# Mutating a minibinder against UPF0250 protein MESMUL_06280

The target is UPF0250 protein MESMUL_06280 from Sutterellaceae.

Target sequence: MASSDSEKLLKFPSLFPIKVVGVAREGFTSEIHACVLDLVPDFDPESLENRLSSKGNYQSVTVRVIAQSQEHLDQIYLALNKIDGVKFIL

Starting binder: QEFEFSESEFIYFLGKLEDAAEYIREELQNGRIDEEDIFDALEMLFDDETFRRLADFFKKNGSSSIKFFFFLYDIREKYFAKQ

This is the structural model for those sequences.
């Protein structure tokens, strides 16, 4: 199984720093926070970092999540990508 | 917080970085962002934390892959949004 080979390469559970980048707007950070809390109940809110680009057009929110499996990590990425204004996730 | 990159975690991260870079390239080509916005977007993609994570991998692994080093160097040299 190709997916099984991929999952064998990643370790779980593990801490993943996920940087969510989007168009700067009010509510961006709070929506990401709510999304992560729904999927990662043990999320540490003190680890959340927020940054604005120099021209103010983009905003990033870094969340550090303990993902339990590839499926869990994929679920987090998919949910974050659905938030209005998200453009890419590292 | 210090993160230890395994080879698999590094490859996973590079995939995300490549996806992000491709997104920016497509937006530029299709006119959805302009030249003035490109540096602002690149600042978010190639900030100091991102480059530190890449550098940590090469430092720990003593990378034998010169292609990854030249790729990173080329990206860094093109990054001009930072003051």
């Amino acid at each position: 199984m190709a997916s099984s080979d991929s999952e064998k390469l990643l370790k779980f559970p593990s801490l993943f720093p996920i940087k969510v980048v989007g168009v700067a707007r009010e509510g961006f950070t709070s929506e990401i926070h709510a999304c992560v809390l729904d999927l990662v109940p043990d999320f540490d809110p003190e680890s959340l970092e927020n940054r604005l680009s120099s021209k103010g057009n983009y905003q990033s929110v870094t969340v550090r999540v303990i993902a339990q499996s590839q499926e869990h990590l994929d679920q987090i990425y998919l949910a974050l990508n659905k938030i209005d204004g998200v453009k890419f996730i590292l | 917080q210090e993160f230890e990159f395994s080879e698999s975690e590094f490859i996973y991260f590079l995939g995300k970085l490549e996806d992000a870079a491709e997104y920016i390239r497509e937006e530029l080509q299709n006119g959805r962002i302009d030249e003035e916005d490109i540096f602002d977007a690149l600042e978010m993609l190639f900030d100091d934390e991102t480059f530190r994570r890449l550098a940590d991998f090469f430092k720990k692994n003593g990378s034998s892959s010169i292609k990854f080093f030249f790729f990173l160097y080329d990206i860094r040299e093109k990054y001009f949004a930072k003051q």

All structures and binding effects here are computed, not measured, and may be mistaken.

## E36R/D40E

Is E36R/D40E a neutral change for binding?

Prediction: No, it is detrimental. In the starting binder's second helix, E36 hydrogen-bonds through its backbone to target K55, and D40 to the target's S53–N57 loop. The variant cannot be placed reliably. Arginine near K55 may be repelled, but the mutations' effects cannot be separated.

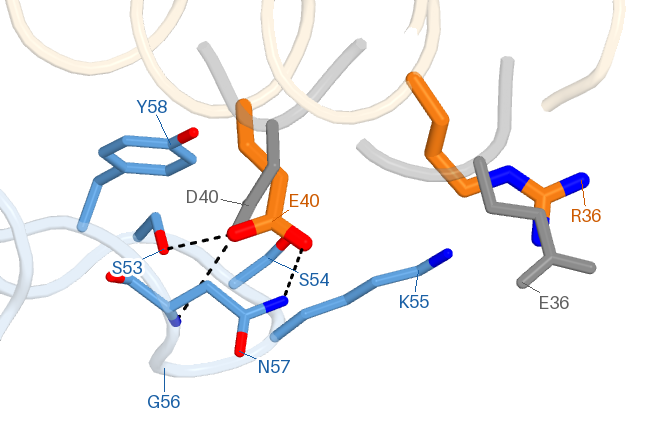
D40E and E36R beside target S53–Y58, with old side chains gray, new ones orange and target residues blue. Each close-up shows one of several predicted models, with close polar atoms joined by dashes; the text follows the consensus of the predictions, so the two can differ.

## F13H/K16E/Y23K

What does F13H/K16E/Y23K do to complex formation?

Prediction: It is disfavoured. In the binder's first helix, F13 rests on target L90, K16 on Y77 and L90, and Y23 on K87 and F88. The new arrangement is uncertain; more polar or oppositely charged replacements may suit this largely hydrophobic surface poorly.

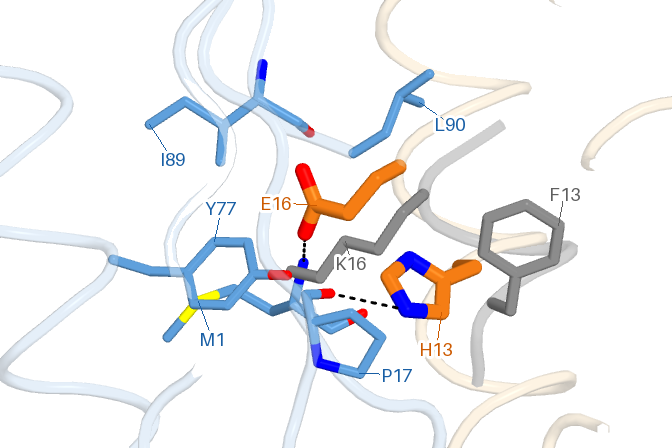
K16E and F13H with target P17, Y77, I89 and L90.

## A41M/L45A

How does A41M/L45A stack up against the best design so far?

Prediction: Ahead of it, so both mutations carry forward. Binder A41 touches only target Y58, whereas methionine also reaches K87 and F88. Shrinking binder L45 trades target L90 for F88. Redistributing bulk along the second helix plausibly improves the fit, although binder D40 loses hydrogen bonds to the target's loop backbone.

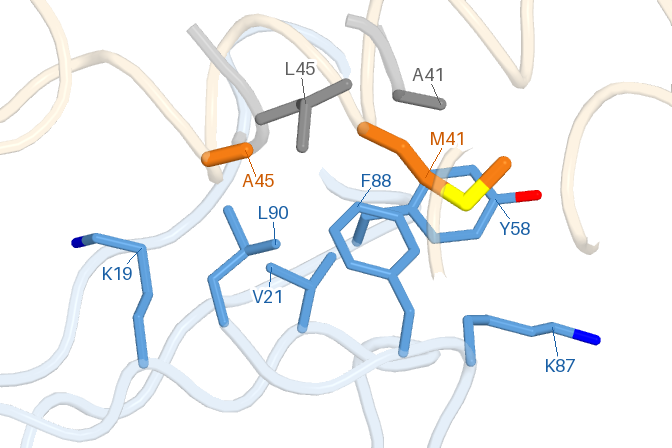
A41M and L45A with target Y58, K87, F88 and L90.

## D37F/D40S

Would dropping D37F/D40S from the panel mean missing a better binder?

Prediction: No, binding declines sharply. Binder D37 now hydrogen-bonds to target Y58, while D40 lies against S53, K55 and Y58. No dependable complex emerges for the variant. Phenylalanine cannot make that hydrogen bond, and serine may be too short for the loop.

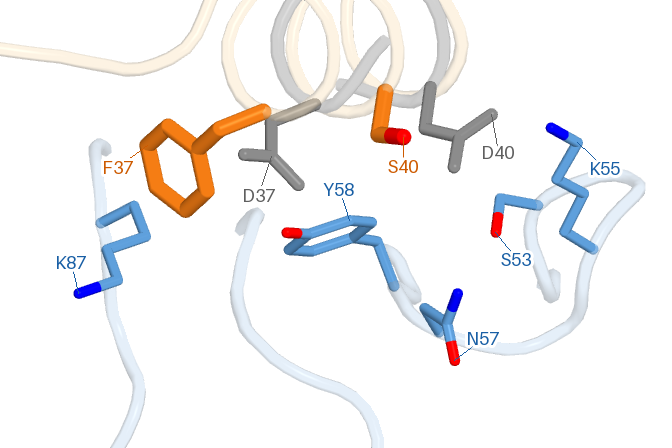
D40S and D37F with target S53, K55, N57 and Y58.

## D37T/D40G

In which direction does D37T/D40G shift affinity?

Prediction: Downward. The binder again loses both aspartates facing target S53, K55 and Y58, and its position becomes unclear. Threonine is polar but uncharged, while glycine offers no side chain and may loosen the helix.

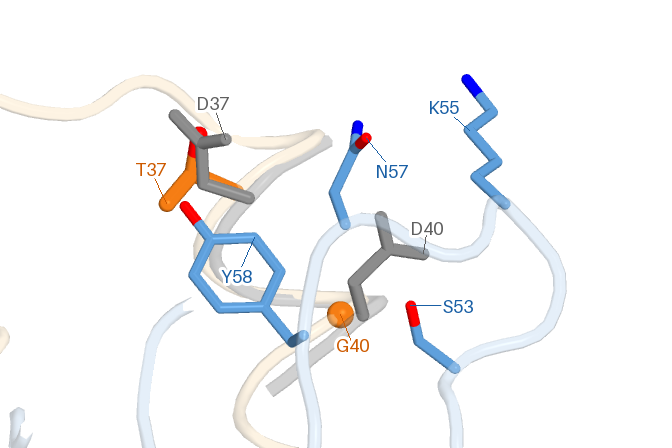
D40G and D37T with target S53, K55, N57 and Y58.

## S8G/Y23V

Is S8G/Y23V neutral as far as binding goes?

Prediction: Yes, roughly, and it is not kept. Binder S8 sits against target L10 and Y23 against K87; their smaller replacements only graze the target. New contacts, including a salt bridge from binder E27 to target K87, may compensate.

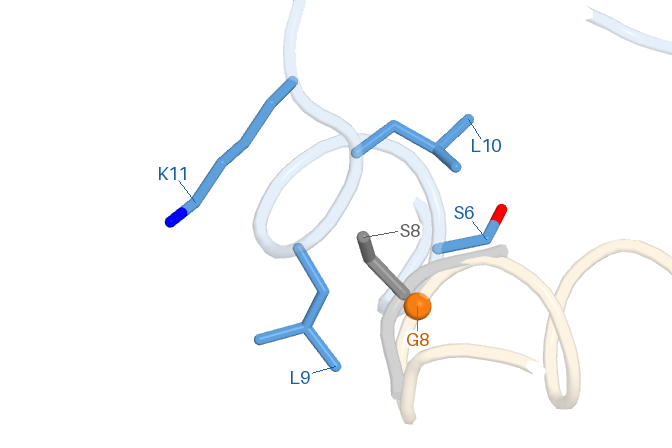
S8G with target S6, L9, L10 and K11.

## F5I/K16P

Predict the effect of F5I/K16P on complex formation.

Prediction: It is strongly disfavoured. Binder F5, in a loop, has no lasting target contact, while K16 lies across target Y77 and L90. The variant finds no convincing placement. Proline probably disrupts the first helix, though F5I could contribute.

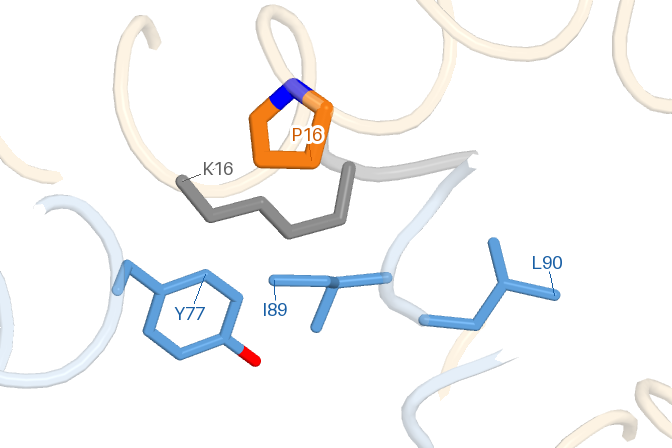
K16P with target Y77, I89 and L90.

## K16L/D37E

How does K16L/D37E compare with the best design so far?

Prediction: It falls behind. Leucine at binder position 16 keeps lysine's contacts with target Y77 and L90. Glutamate at 37 still touches target Y58 but loses aspartate's hydrogen bond, and binder D40 slips off target S53. These losses near the loop may explain the decline.

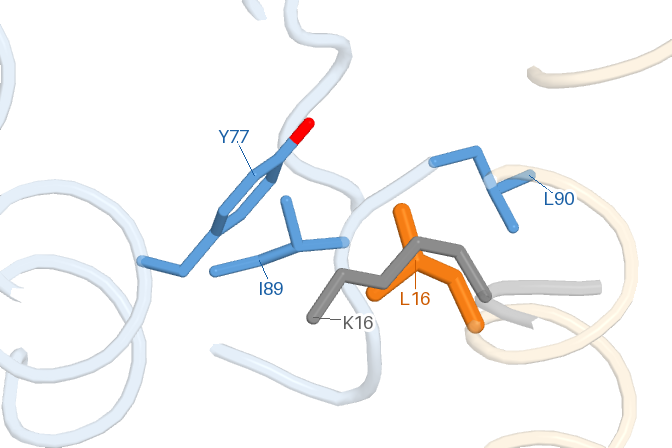
K16L with target Y77, I89 and L90.

## E9D/D47E

Would leaving out E9D/D47E mean overlooking a better binder?

Prediction: No, it binds far worse. Binder E9 touches target L10 and hydrogen-bonds to S14, while D47, in a loop, forms salt bridges with target K19 and R51. The variant's binding mode is unresolved. Both charges are preserved, suggesting that side-chain length matters at one or both positions.

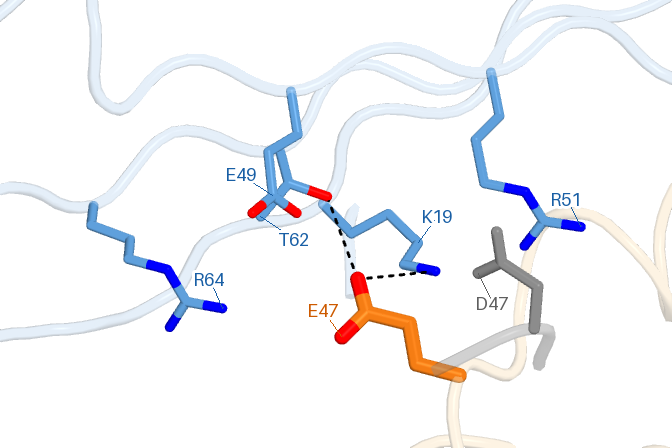
D47E with target K19, E49, R51, T62 and R64.

## E36Q/A45P

Which way does E36Q/A45P move affinity?

Prediction: Steeply downward. Binder E36 forms a salt bridge with target K55, and A45 nestles against F88. Modelling yields no trustworthy complex. Glutamine removes the charge and proline may distort the second helix; either could be responsible.

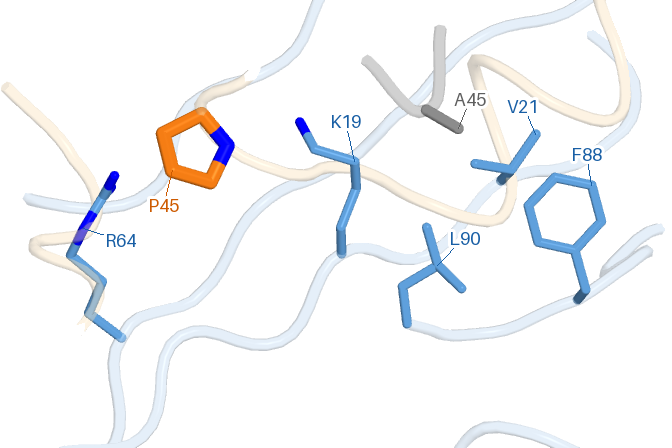
A45P with target K19, V21, F88 and L90, the variant laid onto the earlier design's pose.

## Y12D/K16E/A20I

Does Y12D/K16E/A20I leave binding unchanged?

Prediction: No, it is highly detrimental. Binder Y12 covers target L10, L73 and Y77, K16 meets Y77 and L90, and A20 faces F88. The variant cannot be positioned with confidence. Acids probably suit this hydrophobic patch badly, and isoleucine may crowd F88.

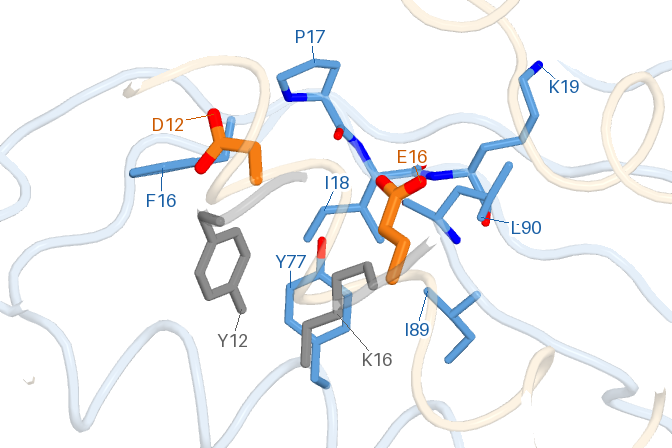
Y12D and K16E with target F16, Y77 and L90, the variant laid onto the earlier design's pose.

## Y12W/D37A

What happens to complex formation with Y12W/D37A?

Prediction: It is disfavoured. Tryptophan at binder position 12 keeps tyrosine's contacts and adds target F16. Alanine at 37 still touches target Y58 but cannot offer aspartate's hydrogen bond. That loss may outweigh the added contact, or the larger ring may fit awkwardly.

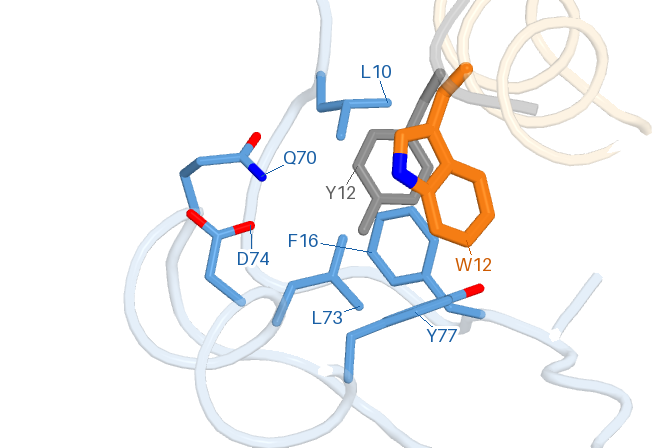
Y12W with target L10, F16, L73 and Y77.

## F3D/A20F/I24Y

Where does F3D/A20F/I24Y stand against the best design so far?

Prediction: Far behind it. Binder F3 leans on target P17, while A20 and I24 both meet F88. No clear arrangement emerges for the variant. Aromatic rings at 20 and 24 may overfill the space around F88, though neither is tested alone.

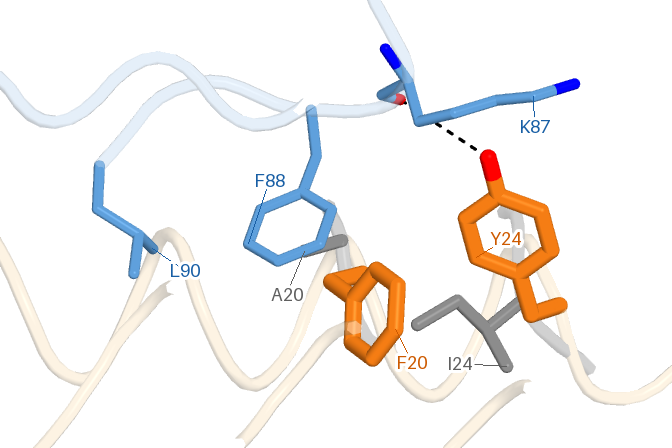
I24Y and A20F with target K87, F88 and L90.

## F13M/E43K

Would setting F13M/E43K aside cost us a better binder?

Prediction: No, binding weakens greatly. Binder F13 contacts target L90, and E43 hydrogen-bonds to the side chain and backbone of S54. The variant's placement is doubtful. Methionine gives up the ring, while lysine cannot accept those hydrogen bonds and may be repelled by nearby target R51.

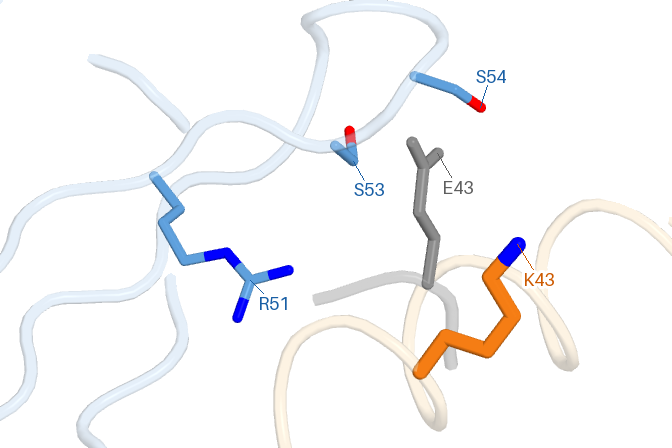
E43K with target R51, S53 and S54.

## Y12F/M44I

Predict the direction in which Y12F/M44I shifts affinity.

Prediction: Upward, and both mutations carry forward. Phenylalanine at binder position 12 retains target L10, L73 and Y77, so tyrosine's hydroxyl seems dispensable. At 44, isoleucine gives up methionine's contacts with target V21 and L52, keeps R51, S53 and Y58–S60, and gains a backbone hydrogen bond to S60. A snugger fit on these strands may help, but neither mutation is isolated.

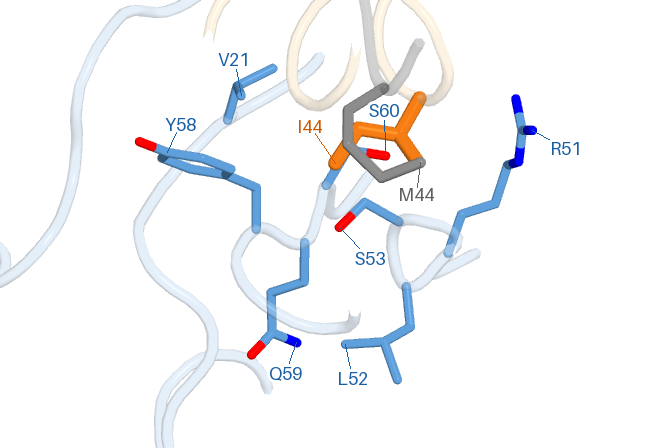
M44I with target V21, R51–S53 and Y58–S60.

## F3E/F13Y/D40E

Is F3E/F13Y/D40E a neutral change for binding?

Prediction: No, it is strongly beneficial, and all three mutations are kept. Binder position 3 loses its contact with target P17. Y13 retains phenylalanine's contact with target L90, reaches P17 and hydrogen-bonds to its backbone. E40 keeps aspartate's contacts and adds hydrogen bonds to the side chain and backbone of target N57. Binder D47 also regains its salt bridge with target K19.

The new polar contacts plausibly drive the gain, though credit cannot be divided. D40E fares worse alongside E36R, which suggests that its partner or the surrounding sequence matters.

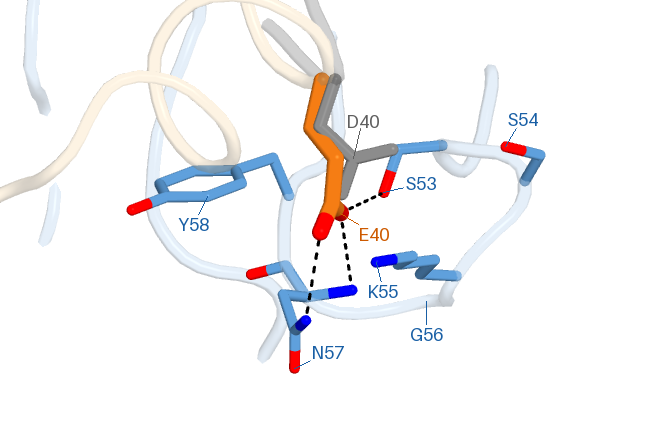
D40E with target S53–Y58.

## The final design

The best design overall combines F3E/Y12F/F13Y/D40E/A41M/M44I/L45A and is predicted to bind far better than the start, with a confidently modelled interface.

Final sequence: QEEEFSESEFIFYLGKLEDAAEYIREELQNGRIDEEDIFEMLEIAFDDETFRRLADFFKKNGSSSIKFFFFLYDIREKYFAKQ

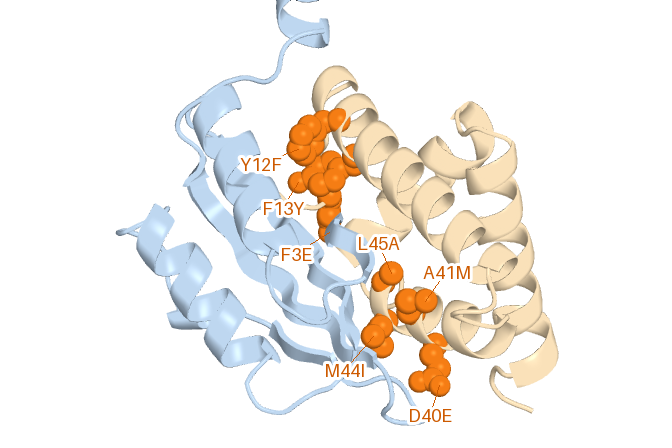
The final complex, with the target pale blue, the binder pale orange and side chains that differ from the start as orange spheres.

## What the target wants

The predictions favour nonpolar packing bordered by well-placed polar groups, although every preference is inferred from combined mutations.

On the binder's first helix, they favour phenylalanine at 12 against target L10, L73 and Y77, and tyrosine at 13 to touch L90 while hydrogen-bonding to P17's backbone. Binder K16 lies along target Y77 and L90, with compact A20 and aliphatic I24 against F88. Binder positions 8 and 23 appear more forgiving.

On the second helix, methionine at 41, isoleucine at 44 and alanine at 45 suit the target surface around V21, Y58, S60 and F88. Binder acids serve the polar rim: E36 for target K55, D37 for Y58, E40 for S53 and N57, E43 for S54, and, in the following loop, D47 for K19 and R51.

The predictions argue against proline in these helices, acids at binder positions 12 and 16, extra bulk at 20 and 24, and removing or reversing the rim's negative charges. Even exchanging aspartate and glutamate calls for care, since the preferred length seems to differ by position.